Mutating a nanobody against the ascorbate-specific PTS system EIIA component

The target was the ascorbate-specific PTS system EIIA component: MLTDWINENNLQLFTRVNDWRQAVALAVQPMIESGAVESRYLDAIYAMHEEIGPYYVLAEGIAMPHSRPEDGVIKTALSLMIITEGVSFGSPDNDPVYIVFALAAIDSHSHIEMIASLAKLFCEDDMINQLKKTTDKHKVLEIIRQF

The starting nanobody, numbered sequentially along its chain, was: EVQLLESGGGEVQPGGSLRLSCAASGFTLSDYLNSWYRQAPGKQREWVSTILTDGNTQYAESVKGRFTISRDNAKNTLYLQMSSLRAEDTAVYYCAAREWDTELGGPWGEDSKVYWGQGTLVTVKP

Structure prediction before any mutation:
């Protein structure tokens, strides 16, 4: 259940952000503030993006920034950020990105479980379209409760 | 035997175009992430573009709108169409095929298997 991972404290709604770097930083920030990851986790995501491209933009309109457990994960965590105007990540088939799920997993089993839970949501075009447009955190929580 | 062979490099004027090819043998390109990298003299190798197993494409900001990656699965060949070439695009271009661990969701696996080509030189005159 995605609501095991997402609450009002790690859910953020924006109209716009400057670029993909800001989007990733804002999405990871709740995990840093809660102590789920060290600040170097963000640096690791940036470094991998620079090395192999936007490896975490694999579905239309959605980005899932993440790195390895050894890159500063303290405990498994998820955050959700919605950007109603979208932002480009350099992935023409999936840009603009409107929905950003930042992931941190303590091990590969937890990582796979998080991806599987998110995949159920990503298959529901109607729900994704509602998420892109919402400006109400309670509505977001109501939608993701179904997964 | 597993092999990637680049071709299509050469000398071009600024604003010109080139099409690079990368022919694979001994394995199926579409089972892997296929990428182009480049290395200018005295610089580190940098990522240029990727085509994913589902055909979606990704580009470095420096080449977006000027370069197009594509794959012909029937010919087992990767392409990079380069246009509006600039002096800073001068480099040896390498194709690469990288194993993608779908259970781990990308970079979580060690890069235990990356196939590299030998490179093809692109020179854009100043």
């Amino acid at each position: 259940m995605l609501t095991d991972w997402i609450n009002e404290n790690n859910l953020q709604l924006f109209t716009r952000v400057n670029d993909w770097r800001q989007a990733v930083a804002l999405a990871v920030q709740p995990m840093i503030e809660s102590g789920a990851v060290e600040s170097r986790y963000l640096d690791a995501i940036y470094a991998m993006h620079e090395e192999i491209g936007p490896y975490y933009v694999l579905a239309e309109g959605i980005a899932m920034p993440h790195s390895r457990p050894e890159d500063g994960v303290i405990k498994t965590a998820l955050s959700l950020m919605i950007i109603t105007e979208g932002v480009s990540f350099g992935s023409p088939d999936n840009d603009p990105v409107y929905i950003v799920f930042a992931l941190a997993a303590i091990d590969s089993h937890s990582h796979i479980e998080m991806i599987a839970s998110l995949a159920k949501l990503f298959c529901e075009d109607d729900m994704i379209n509602q998420l892109k447009k919402t400006t109400d955190k309670h509505k977001v929580l109501e939608i993701i409760r179904q997964f | 035997e597993v092999q990637l062979l680049e071709s299509g490099g050469g000398e071009v004027q600024p604003g010109g175009s080139l099409r690079l090819s990368c022919a694979a043998s001994g394995f199926t390109l579409s089972d892997y992430l296929n990428s182009w990298y480049r290395q200018a003299p005295g610089k580190q190798r940098e990522w240029v573009s990727t085509i994913l197993t589902d055909g979606n494409t990704q580009y470095a900001e420096s080449v977006k709108g000027r370069f197009t990656i594509s794959r012909d699965n029937a010919k087992n060949t990767l392409y990079l169409q380069m246009s509006s070439l600039r002096a800073e695009d001068t480099a040896v271009y390498y194709c690469a095929a990288r194993e993608w661990d779908t259970e781990l969701g990308g970079p979580w696996g060690e890069d235990s298997k990356v196939y590299w080509g030998q490179g093809t030189l692109v020179t854009v005159k100043p």

All structures and binding effects described here were predicted by computation, and none was measured.

The first candidate carried E103Q in CDR3 and was predicted to be neutral relative to the starting design, which remained the reference. E103 had only grazed target I112, and glutamine made similarly faint contact with target I112 and I115. A close approach of like charges between binder E110 and target E70 also disappeared, without evident benefit.

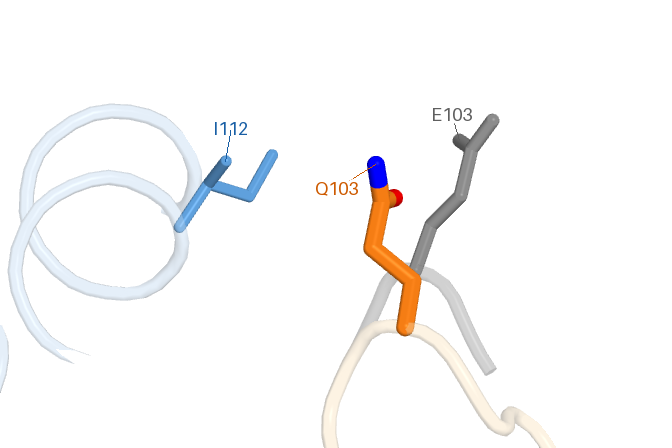
E103Q is shown beside target I112, with the old side chain in gray, the new one in orange and the target in blue. Here and below, any dashes link polar atoms that lie close in one sampled model; the text counts only contacts that most of the models share.

N56R, in CDR2, came out far behind in the prediction. N56 had rested against D93 in a target loop, whereas the mutant could not be placed reliably on the target. Arginine might seem a natural partner for aspartate, but its size may have outweighed any attraction.

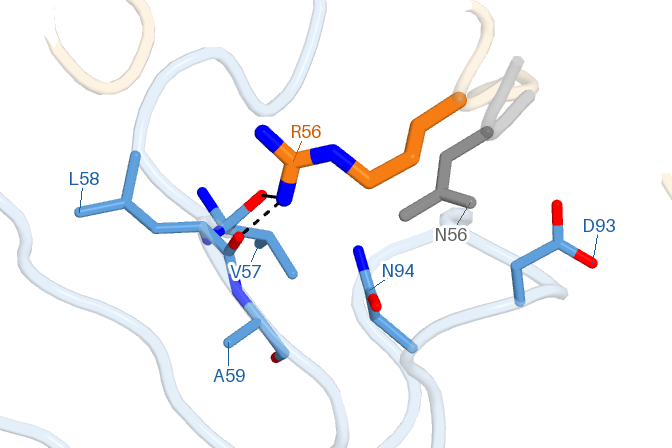
N56R is shown with target V57, L58, A59, D93 and N94.

The CDR3 mutation V114A left the modelled interaction about as strong as before and was not retained. Neither valine nor alanine touched the target consistently, so shortening this side chain probably took nothing from the interface.

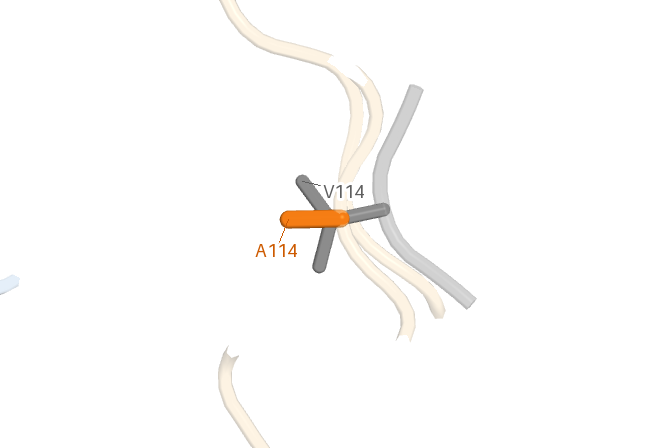
V114A is shown with no target residue near enough to draw.

L104S, also in CDR3, was predicted to be neutral, and the reference stood. Leucine had lain against target I112 and hydrogen bonded through its backbone to target H111, both helical residues. Serine only brushed this region, while binder W108 exchanged its contacts with target P69 and S108 for contact with Y55. That rearrangement may have offset the loss.

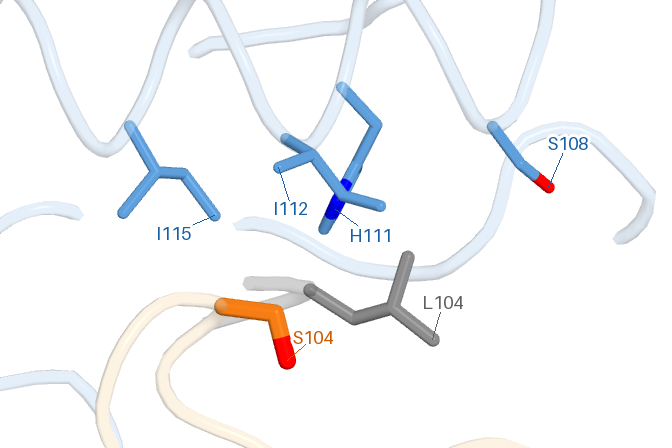
L104S is shown with target S108, H111, I112 and I115.

The candidate with N56F was predicted to bind far more weakly. In place of the asparagine contact with target D93, there was no dependable binding arrangement. Phenylalanine and arginine differ greatly in chemistry but are both large, which suggested that this site suited a compact polar residue.

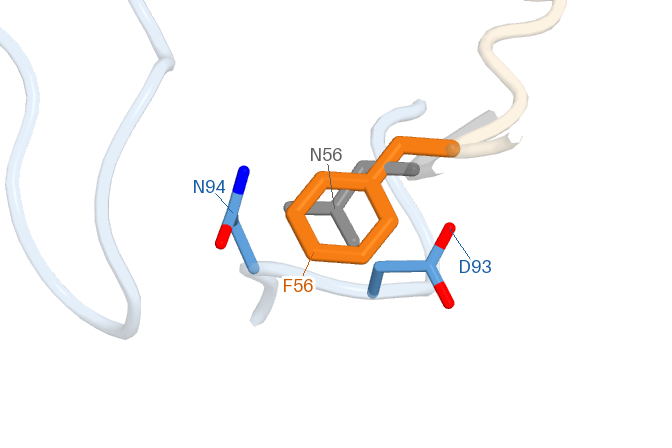
N56F is shown beside target D93 and N94.

T50L/R98Y combined mutations in CDR2 and CDR3 and was far inferior by the score. Both original residues had made only glancing contact with target I52, yet the mutant had no convincing placement. Those faint contacts did not explain so large an effect, and it could not be assigned to either mutation alone.

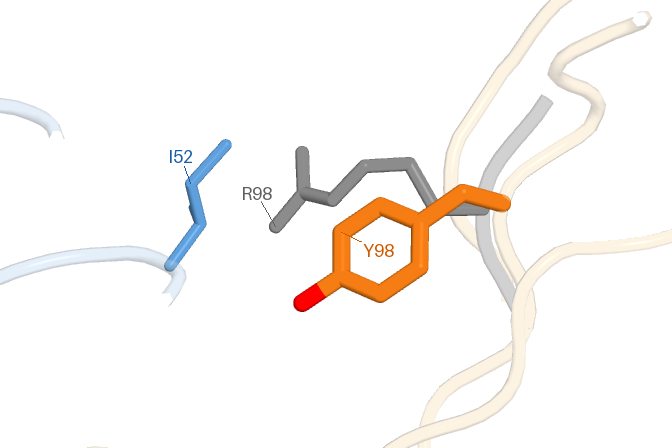
R98Y is shown near target I52, with the candidate laid onto the reference pose.

Y59N, in CDR2, was predicted to be strongly deleterious. Y59 had formed a backbone-to-backbone hydrogen bond with target G90 and leaned against target P92, but no reliable complex emerged with asparagine. Since asparagine has the same backbone groups, the likelier cause was loss of the aromatic ring, a good partner for proline that may also have held the backbone in position.

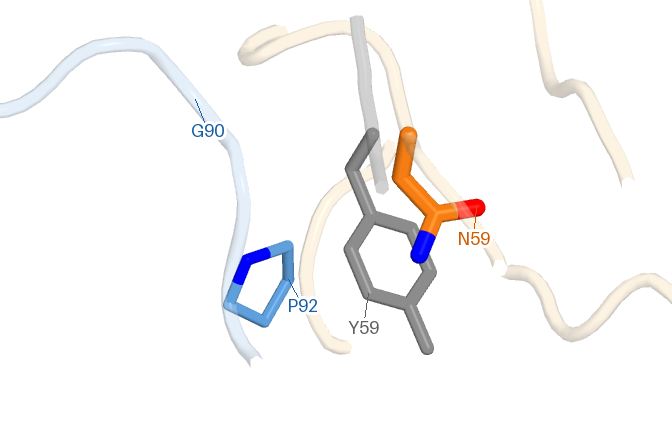
Y59N is shown with target G90 and P92.

D54N/W100F, in CDR2 and CDR3, came out ahead in the prediction and became the reference. Binder position 54 had no persistent target contact before or after. W100 had touched target L58, and the smaller phenylalanine engaged both Y55 and L58 in that loop, while binder W108 lost contact with target S108. A better fit of the ring was a plausible explanation, although the effect of F100 was not separated from that of removing the charge at 54.

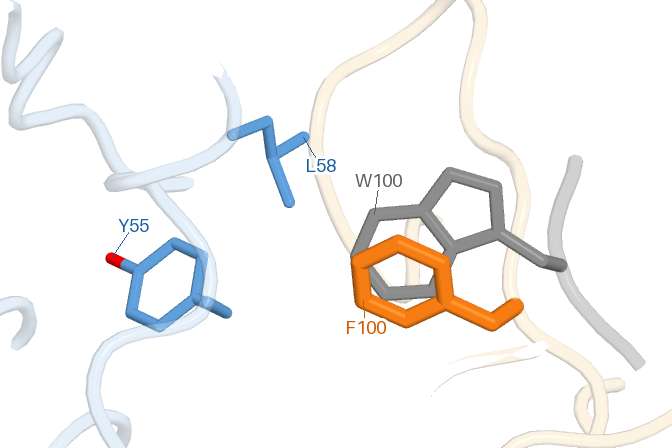
W100F is shown with target Y55 and L58.

Q58W/E103Y, in CDR2 and CDR3, finished level with the new reference in the prediction and was not kept. Binder Q58 had contacted target P54 and S91 and hydrogen bonded to the P54 backbone. Tryptophan gave up that bond but extended over target I52, G53 and Y55, while Y103 settled against target I112. Other contacts formed nearby, although binder F100 lost target L58. The broader contact surface may simply have balanced what was lost.

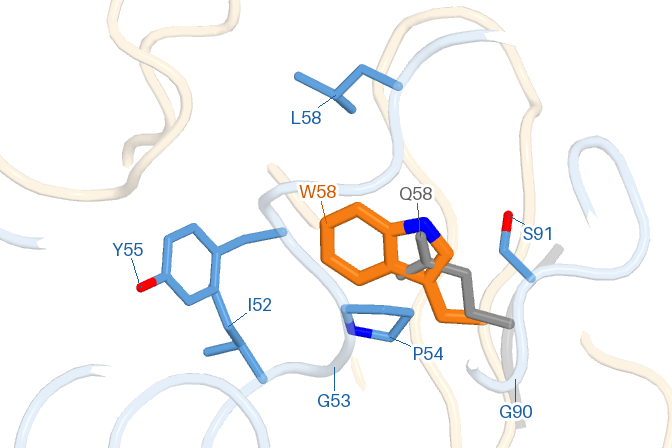
Q58W is shown with target I52, G53, P54, Y55, L58, G90 and S91.

With F100N, the modelled interaction got weaker. The phenylalanine contacts with target Y55 and L58 vanished, and asparagine found no lasting partner. Binder P107 shifted from target I52 toward Y55, S67 and R68, and binder L104 lost target I112. The ring, which was retained, therefore seemed both to cover a hydrophobic patch and to help position CDR3.

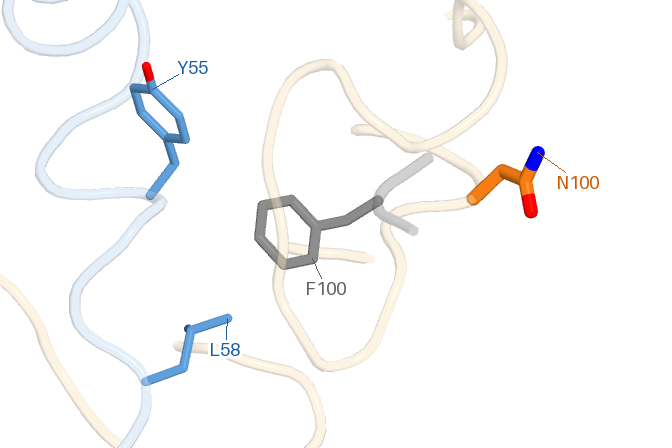
F100N is shown beside target Y55 and L58.

N56K was predicted to be deleterious. Lysine preserved the contact with target D93 and added a hydrogen bond to target N94, so the contacts alone did not account for the result. Confining a long, flexible side chain may have been costly, consistent with the apparent preference for a compact residue here.

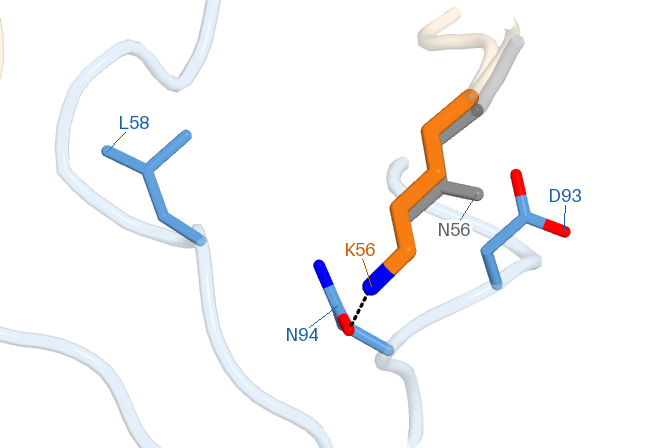
N56K is shown with target L58, D93 and N94.

S112E, in CDR3, was about equal to the reference by the score and was not adopted. Serine had made no sustained contact, whereas glutamate formed a salt bridge with target R68. Charged groups must shed some water and lose mobility to pair, which may explain why this bridge brought no net gain.

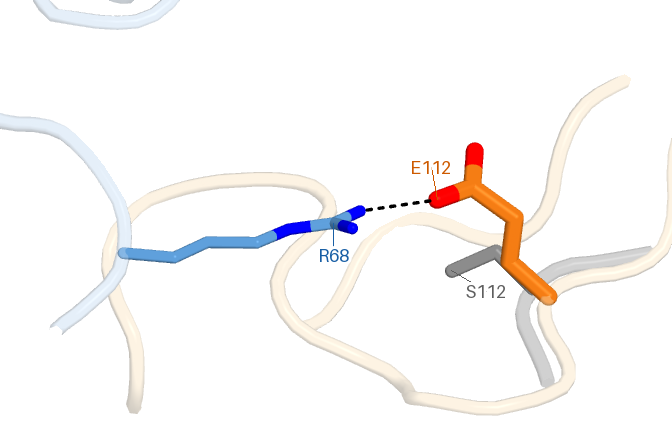
S112E is shown beside target R68.

The CDR3 pair R98F/L104Q fell far behind in the prediction. In the reference, binder R98 formed a salt bridge with target E51 and lay against I52, while binder L104 engaged target H111 and I112. The mutant had no well-defined position on the target. Because L104S had been tolerated and the earlier candidate with an aromatic residue at 98 had also fared badly, suspicion fell on R98F, though no candidate isolated it.

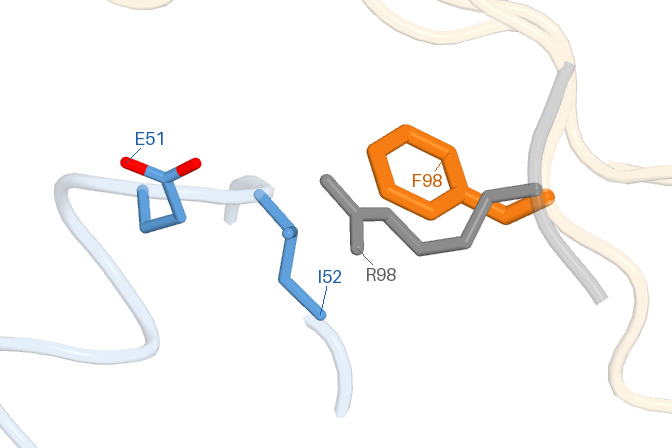
R98F is shown near target E51 and I52, with the candidate laid onto the reference pose.

L104N/G105T changed adjacent CDR3 residues and was predicted to bind more weakly. The original backbone had hydrogen bonded to target H111 from position 104 and to target H66 from position 105. Neither new residue stayed in contact, and binder F100 lost target L58. This stretch of the loop appeared to have loosened, but either mutation could have been responsible.

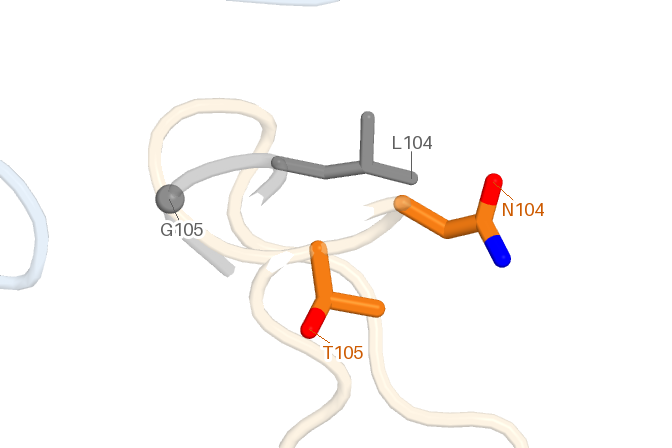
L104N/G105T is shown with the reference binder laid onto the new pose and no target residue near enough to draw.

G105D/W108E, also in CDR3, made the modelled interaction much weaker. D105 lacked the backbone hydrogen bond to target H66 and only skimmed H111. Binder W108 had rested on target P69 and H111, whereas glutamate scarcely reached target R68. Burying new negative charge or removing the large ring could each have been costly, and the pair did not distinguish between them.

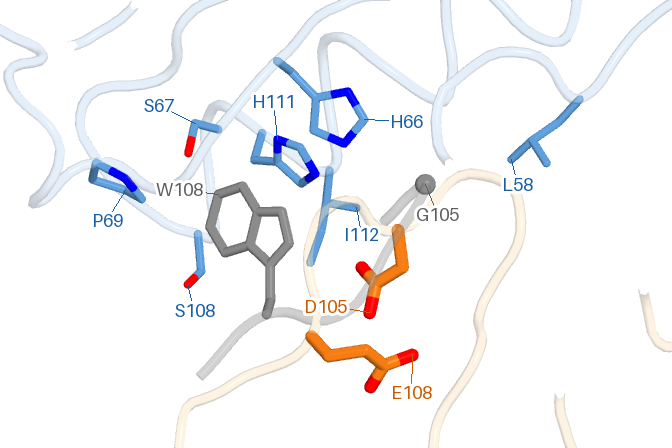
G105D/W108E is shown with target L58, H66, S67, P69, S108, H111 and I112.

G105L was predicted to bind far more tightly and became the reference. Leucine kept the backbone hydrogen bond to target H66 and added contacts with target L58 and I115. It probably filled a hydrophobic space between loop and helix that glycine had left empty and that the more polar threonine and aspartate would suit less well. Elsewhere, binder T50 gained a hydrogen bond to the target I52 backbone, and binder E103 and P107 met target I112 and M48, respectively, although F100 lost target L58.

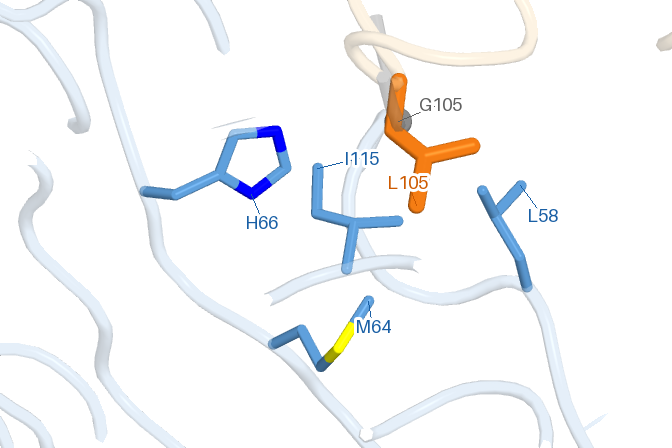
G105L is shown with target L58, M64, H66 and I115.

L33W, in CDR1, was predicted to be beneficial and was carried forward into the reference. Leucine had hardly reached target I52, but tryptophan lay against target Y55 and L58, and binder F100 regained its contact with L58. Fuller coverage of this hydrophobic patch apparently outweighed the loss of the hydrogen bonds from binder T50 to target I52 and from the binder T57 side chain to target D93, along with the salt bridge from binder R98 to target E51.

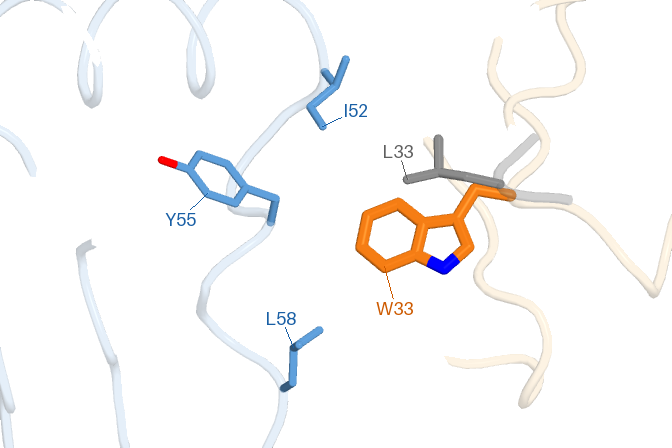
L33W is shown with target I52, Y55 and L58.

E103T was predicted to be neutral, leaving the reference unchanged. Threonine touched target I112 just as glutamate had. Together with the glutamine and tyrosine candidates, this suggested that position 103 made few demands on charge or shape.

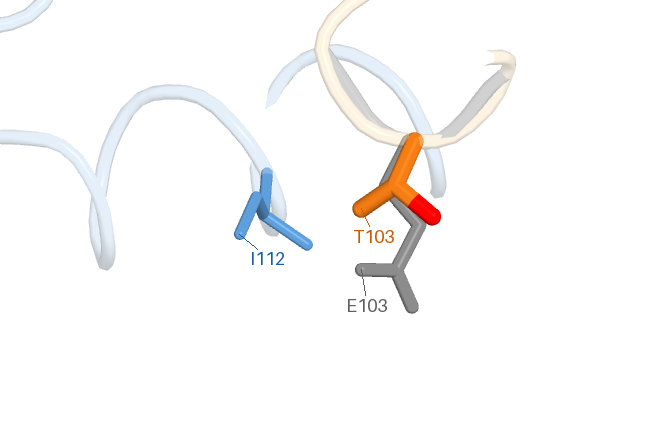
E103T is shown beside target I112.

The best design overall carried L33W/D54N/W100F/G105L and was far superior to the start by the score, with a confidently predicted interface. Its sequence was: EVQLLESGGGEVQPGGSLRLSCAASGFTLSDYWNSWYRQAPGKQREWVSTILTNGNTQYAESVKGRFTISRDNAKNTLYLQMSSLRAEDTAVYYCAAREFDTELLGPWGEDSKVYWGQGTLVTVKP

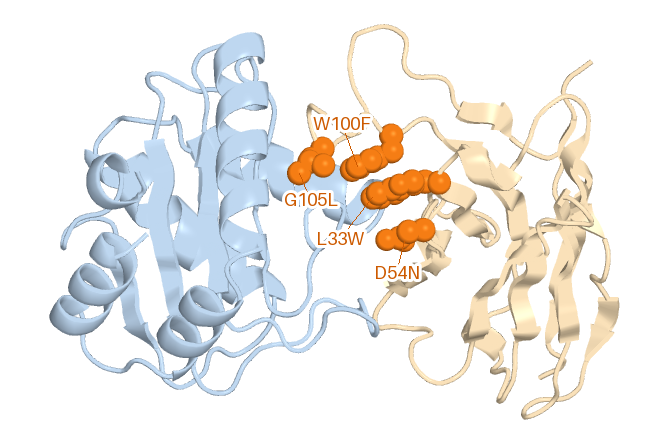
The whole final complex is shown with the target in pale blue, the binder in pale orange and the side chains that differ from the start as orange spheres.

The predictions favored, above all, hydrophobic coverage of target Y55, L58 and I115. Aromatic residues at binder positions 33 and 100 shared Y55 and L58, while leucine at 105 spanned L58 and I115 and kept its backbone bond to target H66. Around target E51 to P54, the interface rested on framework Y37 and W47, together with binder Q58 and R98. Along the target loop from S88 to D93, the predictions favored a compact asparagine at binder position 56 and tyrosine at 59, accompanied by hydrogen bonds from binder K64 and the T57 backbone.

The predictions disfavored long or bulky residues at binder position 56 and a small polar residue in place of the ring at 59 or 100. On the less certain evidence of paired mutations, they also argued against an aromatic residue at 98 and polar or acidic residues at 105. Positions 103, 112 and 114 tolerated the changes tried, and an added salt bridge or hydrogen bond did not by itself strengthen predicted binding. The largest predicted gain came from placing a nonpolar side chain against nonpolar target surface while preserving the backbone hydrogen bond already there.